Scientist: The target is ferrous iron transport protein A from Legionellales: MQAIKLVSGQCYRLVSFANTPKSYKNRLMAMGITRGVVIQVVRQAPLGCPIQIEVRGISLTLRRADIATIEWEAM

The starting minibinder is: SNNYVGLSLIDSDGKLIRLKFLPMPGPYYFEHKGIRVDVKFDEKERTHTVTAPKSIKKELVKAKNAKILSVEEKDGKLIITLKAQ

Predicted structure:
């Protein structure tokens, strides 16, 4: 299964952390990015970092490397 | 490891802006409800510099996982300096 490309303005559900390293997974979970969460992609920097998302009214930055292997489901 | 910074800002209209960001060099920005907040991180000093509109009430700035070193008005903006954990 190939990772879905995140599109600004769209919502995604986190299906699986897949091969995300444990330390990245723990940091993401502490920020509120857990399995089953729905995020909205707000914007993405042209050079790949950061990716800005919104979840439950909070605006977050993510590194592309931290989420590179996460499996998302488009909504 | 690299924890996130939580930052809560309230503007003059009572709009609450809640941000979570990583120690990434930047610059990058958040834009929400017409409010733009720019962020950069100095890896040597391990400080975040956050630039927000003057409408943000400096006395209501709250941070999590970072120490607020200063909140200053400069050139029509609010400059928040945070020490990373």
């Amino acid at each position: 299964m190939q990772a879905i490309k995140l599109v600004s303005g769209q919502c995604y559900r986190l299906v699986s952390f897949a091969n995300t390293p444990k330390s990245y997974k723990n940091r993401l979970m502490a920020m509120g990015i857990t399995r089953g969460v729905v995020i909205q992609v707000v914007r993405q920097a042209p050079l790949g970092c950061p990716i800005q998302i919104e979840v439950r009214g909070i605006s977050l930055t993510l590194r592309r490397a931290d989420i590179a292997t996460i499996e998302w489901e488009a909504m | 490891s690299n924890n996130y910074v939580g930052l809560s800002l309230i503007d003059s209209d009572g709009k609450l802006i809640r941000l979570k960001f990583l120690p990434m060099p930047g610059p990058y920005y958040f834009e929400h409800k017409g409010i733009r907040v720019d962020v950069k991180f100095d890896e040597k000093e391990r400080t975040h510099t956050v630039t927000a509109p003057k409408s943000i009430k400096k006395e209501l700035v709250k941070a999590k996982n970072a120490k607020i070193l200063s909140v200053e008005e400069k050139d029509g903006k609010l400059i928040i300096t945070l020490k990373a954990q």

Colleague: All the structures and binding effects here are computer predictions, not measurements.

Scientist: The first round is L22H. The binder's L22 lies against the target's M31 and R63, with a backbone hydrogen bond to T61. What happens?

Colleague: It ranks lower than the start, which remains the running best. Histidine keeps M31 and R63 and reaches target R27, but the T61 bond disappears. Leucine may seat this loop better.

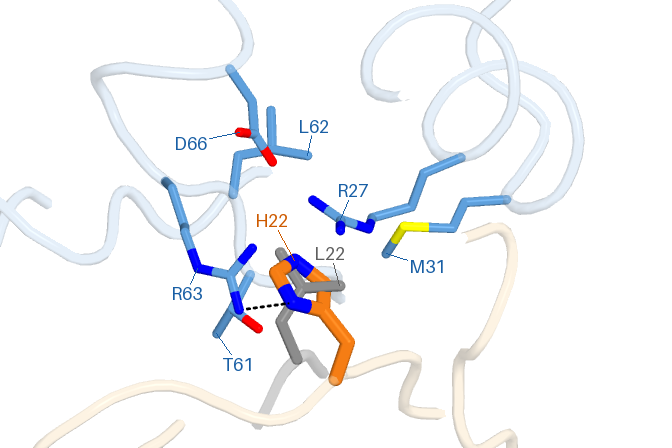
L22H near target R27, M31, T61 and R63, with the old side chain gray, the new one orange and target residues blue. Only one of the repeated predictions is pictured each time, with dashes for its possible hydrogen bonds; a bond that most other predictions lack is treated as absent in the text.

Scientist: And K20F? The binder's K20 hydrogen-bonds to the backbone of target M31, touches M31, I58 and L60, and pairs backbone to backbone with S59 and T61.

Colleague: Predicted affinity is much lower, and no reliable binding pose emerges. Phenylalanine's side chain cannot donate that hydrogen bond, and its rigid ring may fit poorly.

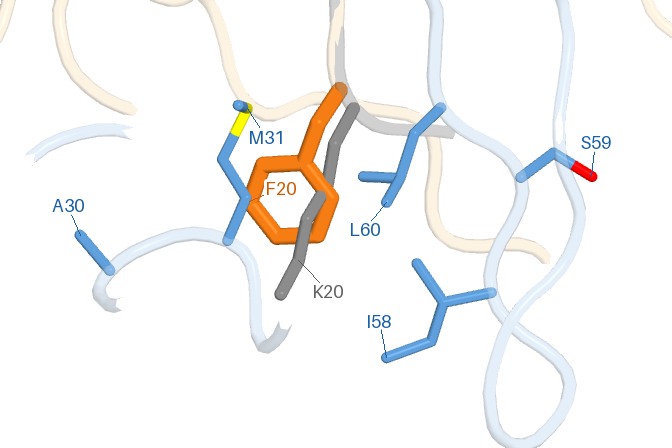
K20F beside target M31, I58 and L60.

Scientist: What about K20R, P23V and E31Y together? Besides the lysine's contacts, P23 grazes target R63 and E31 grazes Q52.

Colleague: That combination ranks lower. Arginine keeps the hydrogen bonds but loses nonpolar contact with M31 and L60, while V23 and Y31 form backbone bonds to R63 and Q52. No single mutation can be blamed.

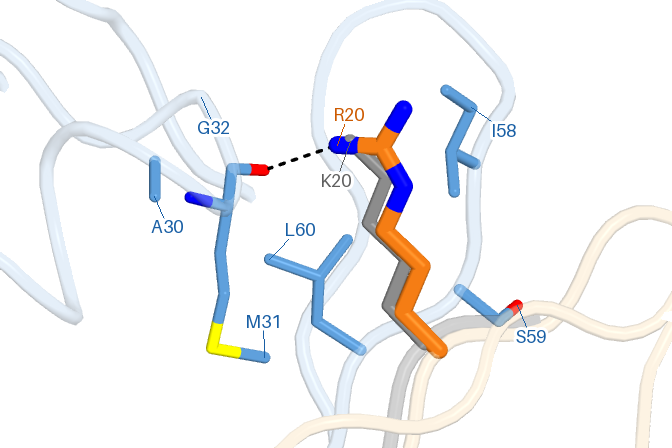
K20R beside target M31, I58 and L60.

Scientist: Next come K20E and L22A, replacing two residues that both touch target M31 and bond to T61.

Colleague: Predicted affinity decreases sharply, and the pose is uncertain. Glutamate cannot donate to a backbone carbonyl, and alanine offers little nonpolar surface, so either could be responsible.

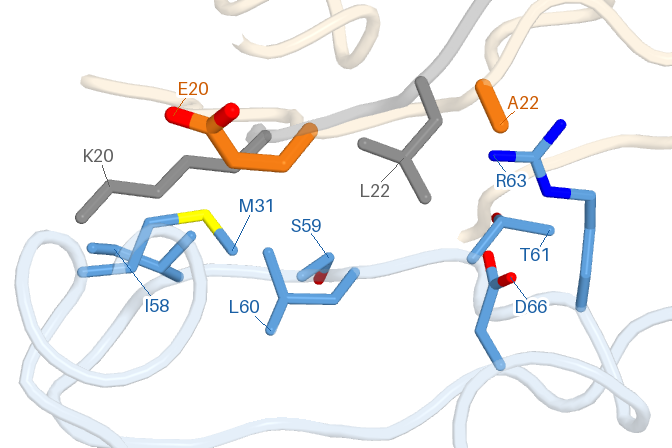
K20E and L22A near target M31, T61 and R63.

Scientist: How do N2D and H32R fare? N2 has no lasting target contact, and H32 only brushes E54 and S59.

Colleague: They are expected to enhance affinity and become the running best. D2 forms a salt bridge with target R63 and a backbone bond to R27, while R32, on the binder's third strand, forms a salt bridge with E54. Matching charges probably helps, though either mutation could account for the gain.

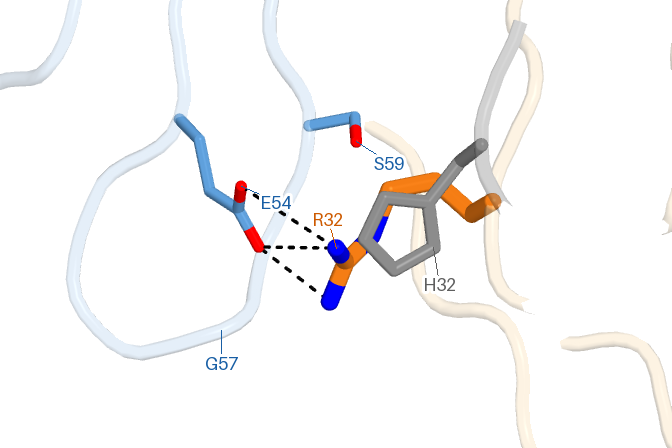
H32R near target E54, G57 and S59.

Scientist: Then K20I with R32I, where lysine bonds to target M31 and arginine pairs with E54?

Colleague: This ranks far below the running best. I20 retains the nonpolar contacts and strand pairing but lacks the M31 bond, and I32 touches S59 instead of E54. Losing those polar interactions is the likely cost.

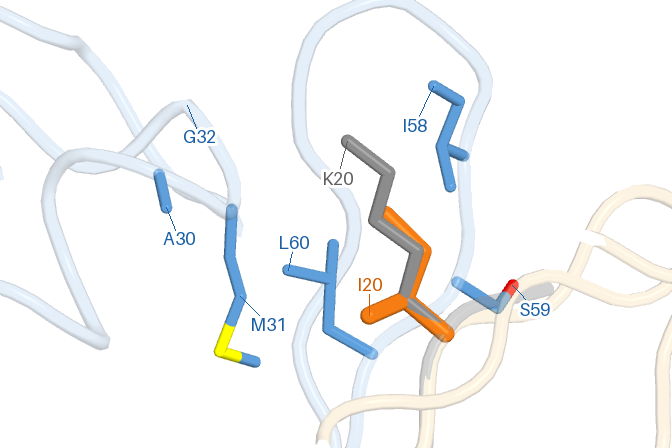
K20I beside target M31, I58 and L60.

Scientist: Take D2S, F21L and Y28L. D2 engages target R27 and R63, F21 rests on T61, and Y28 covers P50 and T61.

Colleague: Predicted affinity is far lower, with no dependable pose. A charge and both rings around T61 go at once, so the cause is unresolved.

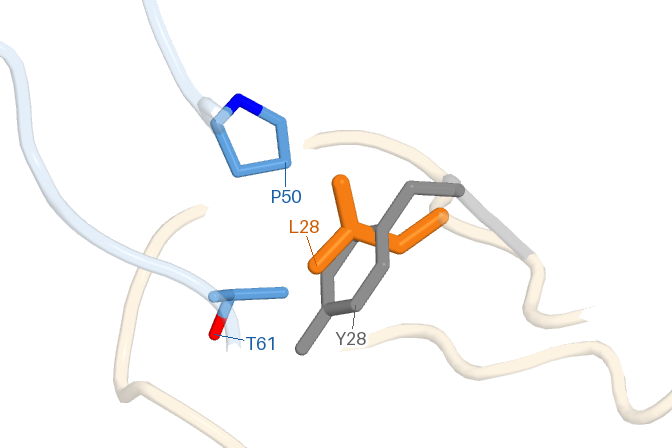
Y28L overlaid on the earlier design's pose, by target P50 and T61.

Scientist: What of L22F, Y29E and F30I? L22 now touches target L62 as well, Y29 meets R43 and bonds to R43 and Q52 through its backbone, and F30 spans Q52, S59, L60 and T61.

Colleague: They are expected to reduce affinity greatly, and the binder cannot be placed with confidence. Removing the third strand's rings may strip away contact surface, or phenylalanine may crowd position 22.

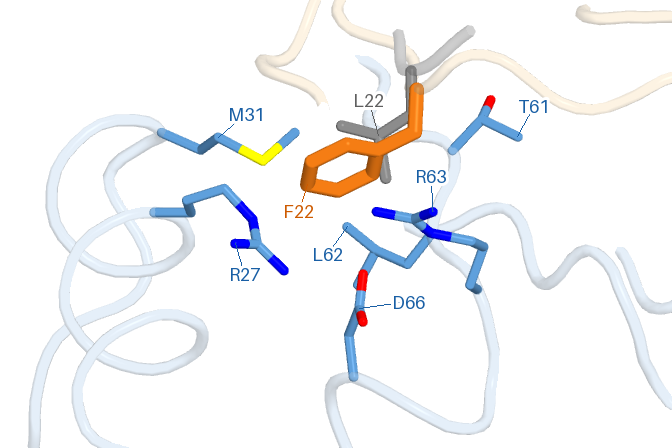
L22F near target M31, L62 and R63.

Scientist: Suppose we make F21Y and L22T, where F21 lies on target T61 and L22 against M31, L62 and R63.

Colleague: The pair ranks much lower, without a trustworthy pose. Both mutations add hydroxyls, which could be costly to bury.

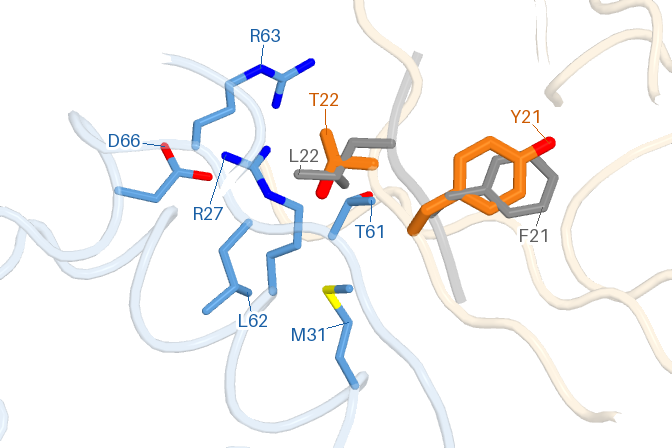
F21Y and L22T overlaid on the earlier pose, near target M31, T61 and R63.

Scientist: And E31Q alone? That binder glutamate hardly reaches target Q52.

Colleague: Predicted affinity is essentially unchanged, so the running best keeps E31. Glutamine makes no steady contact, suggesting that this charge matters little.

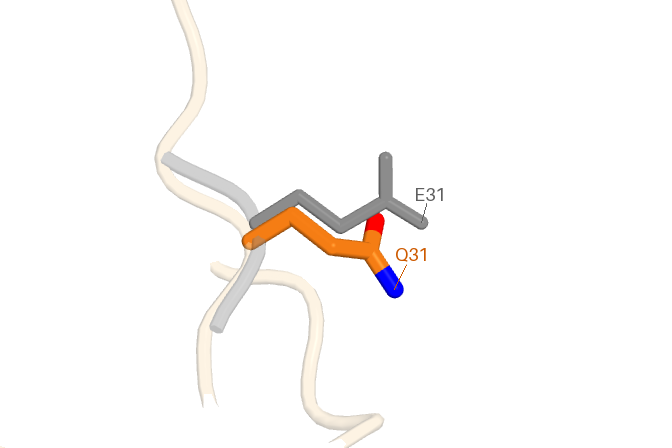
E31Q, with no target residue close enough to be drawn.

Scientist: Now Y4W, K20R and M24F. Y4 touches target A30 and M31 and bonds to the A30 backbone, K20 bonds to M31, and M24 meets P50, T61 and R63.

Colleague: Predicted affinity increases, and all three enter the running best. W4 gives up the A30 bond but reaches R27, F24 adds L62, and R20 preserves the M31 bond, while D2 loses its R27 bond. The larger rings plausibly cover more target surface. K20R also appeared in a lower-ranking combination, so its own effect is unclear.

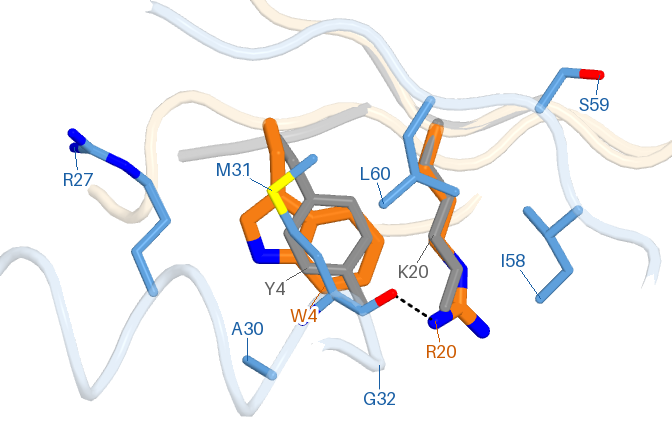
K20R and Y4W near target R27, A30, M31 and I58.

Scientist: What follows from L19R, L22I and F24L? L19 skims target I58 and S59, L22 touches M31, L62 and R63, and F24 touches P50 and T61 through R63.

Colleague: Predicted affinity decreases steeply, leaving no credible pose. The reshaped loop side chains may fit less snugly, though the added charge could also contribute.

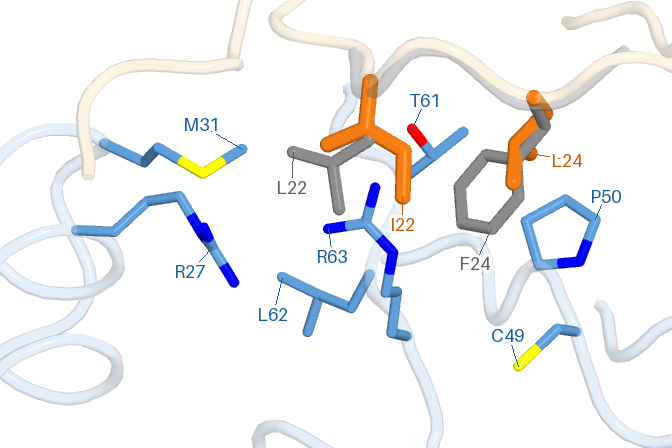
F24L and L22I overlaid on the earlier pose, near target M31, P50 and R63.

Scientist: Consider F21M and R32L, changing the ring on target T61 and the partner of E54.

Colleague: That design ranks far lower. M21 scarcely reaches T61, and L32 touches S59 with no salt bridge. W4 also loses R27, and F30 loses L60. As with isoleucine, a nonpolar residue at 32 seems a poor trade, although neither is tested alone.

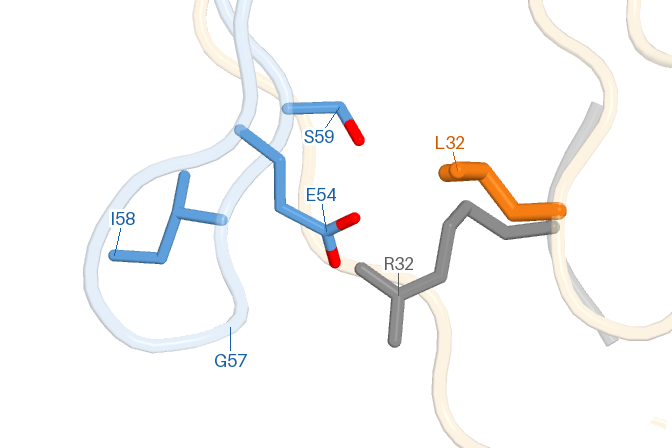
R32L near target E54 and S59.

Scientist: How about R20M, L22W and Y28S? R20 bonds to target M31, L22 nestles against M31, L62 and R63, and Y28 touches T61.

Colleague: A large decrease in affinity is predicted. M20 keeps the strand pairing but lacks the M31 bond, W22 loses M31 and L62, and S28 has no stable contact. W4 also leaves A30 and F21 leaves T61, suggesting a broadly loosened interface.

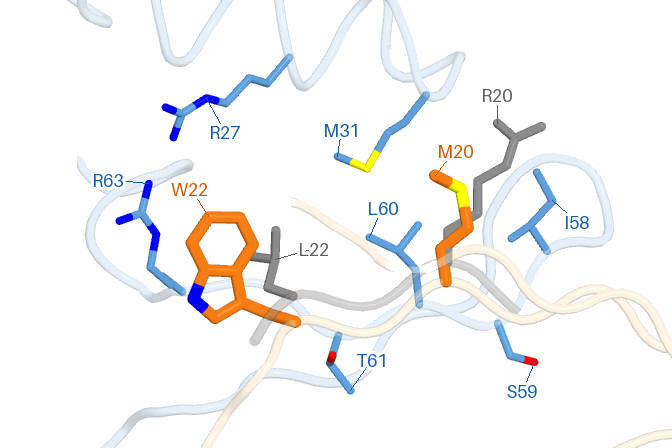
R20M and L22W near target M31, I58 and R63.

Scientist: Next are W4V and F30S. W4 covers target R27, A30 and M31, and F30 lies across Q52 and S59 through T61.

Colleague: These are expected to reduce affinity severely, and the pose is unresolved. The small replacements probably cannot cover what either ring does.

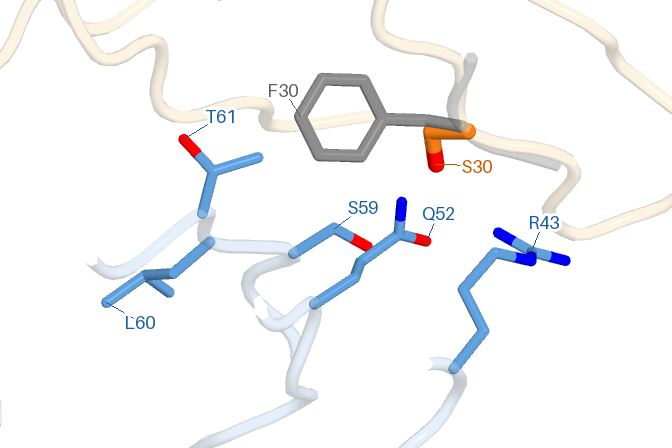
F30S overlaid on the earlier pose, near target Q52, S59, L60 and T61.

Scientist: What does Y28F do? In the running best, that tyrosine touches only target T61.

Colleague: It ranks higher and is carried forward. F28 touches both P50 and T61. Binder D2 regains its R27 bond, P23 gains a backbone bond to R63, and L22 trades L62 for R27. Only a hydroxyl is removed, so the ring likely settles more easily against the nonpolar proline.

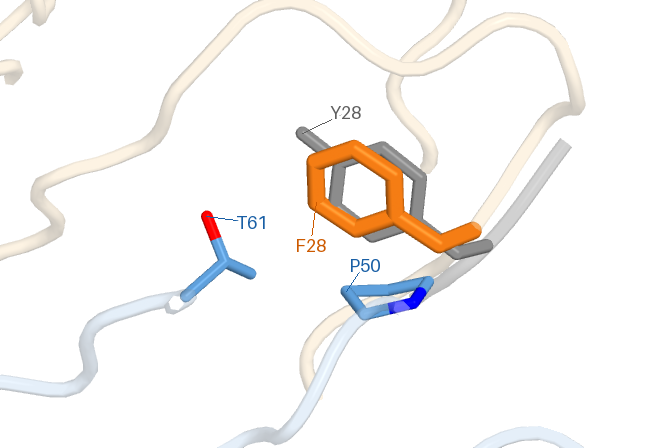
Y28F beside target P50 and T61.

Scientist: And R20E with F24M? R20 bonds to target M31 and touches M31, I58 and L60, while F24 spans C49, P50 and T61 through R63.

Colleague: Predicted affinity is much lower. E20 keeps the strand pairing but not the M31 bond, and M24 loses T61 and L62. W4 shifts from A30 toward the target's Y24, L28 and L60, and binder L22 loses R27 and M31. The missing donor and ring may both matter.

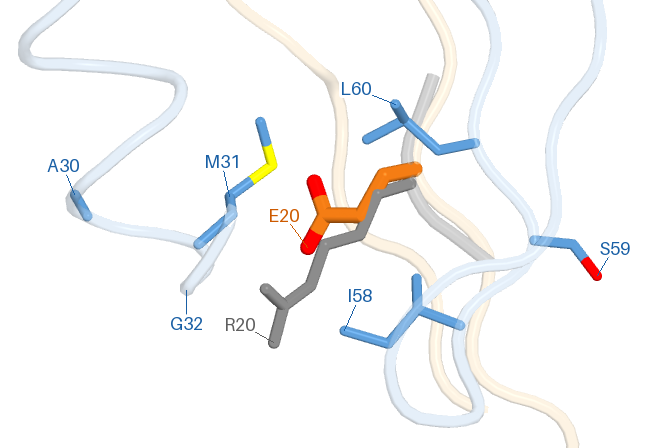
R20E beside target M31, I58 and L60.

Scientist: Then W4Y and R20F, at the ring over target R27, A30 and M31 and the arginine bonded to M31?

Colleague: This ranks far lower too. Y4 moves to hydrogen-bond with target Y24 and the T61 backbone, while binder L22 loses R27 and M31. F20 keeps the nonpolar contacts without the M31 bond. Since K20F alone also ranks far lower, position 20 is the stronger suspect.

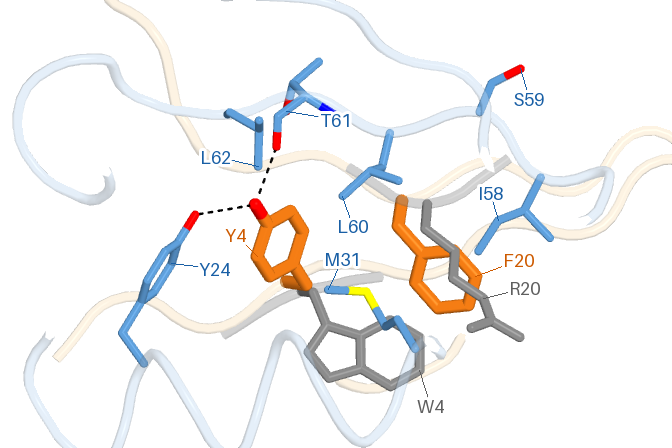
R20F and W4Y near target Y24, M31 and T61.

Scientist: What about L19V and F21M? L19 lightly touches target I58 and S59, and F21 sits on T61.

Colleague: Predicted affinity decreases greatly, with no convincing pose. Their modest contacts do not explain so large an effect, though F21M recurs in another poorly ranked pair.

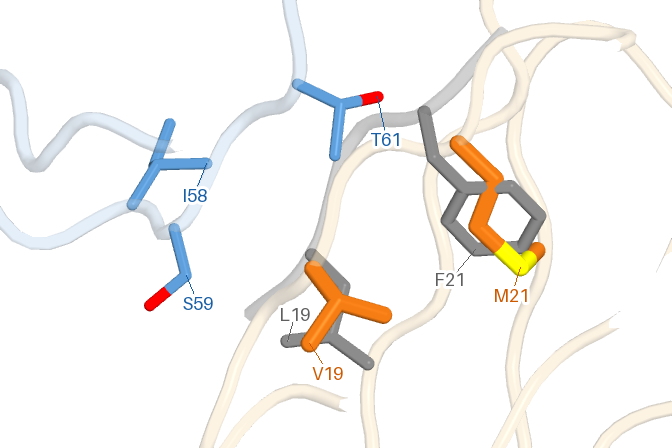
F21M and L19V overlaid on the earlier pose, near target I58, S59 and T61.

Scientist: Which design is best overall?

Colleague: The one carrying N2D, Y4W, K20R, M24F, Y28F and H32R. It ranks far higher than the start, with a confidently predicted interface: SDNWVGLSLIDSDGKLIRLRFLPFPGPFYFERKGIRVDVKFDEKERTHTVTAPKSIKKELVKAKNAKILSVEEKDGKLIITLKAQ

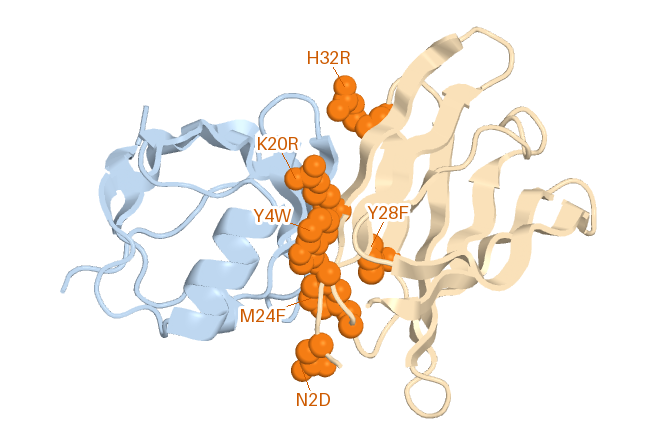
The final complex, with the target pale blue, the binder pale orange and side chains that differ from the start as orange spheres.

Scientist: So what does this target want from a binder?

Colleague: The predictions favor a strand that pairs through binder positions 18 and 20 with target S59 and T61. Position 20 suits lysine or arginine, long enough to lie along I58 and donate a hydrogen bond to the M31 backbone. Every design with a nonpolar or acidic residue there ranks far lower.

Around that strand, they favor tryptophan at 4 and leucine at 22 against the target's helical R27 and M31, and phenylalanines at 21, 24, 28 and 30 around T61 and its surroundings, including P50. At the edges, they favor arginine at 32 opposite E54 and aspartate at 2 near R27 and R63, although the D2 salt bridge is absent from the final model.

They argue against shrinking those rings, replacing L22 or making position 32 nonpolar. Most of that evidence comes from combined mutations, and only Y28F is isolated as a predicted gain.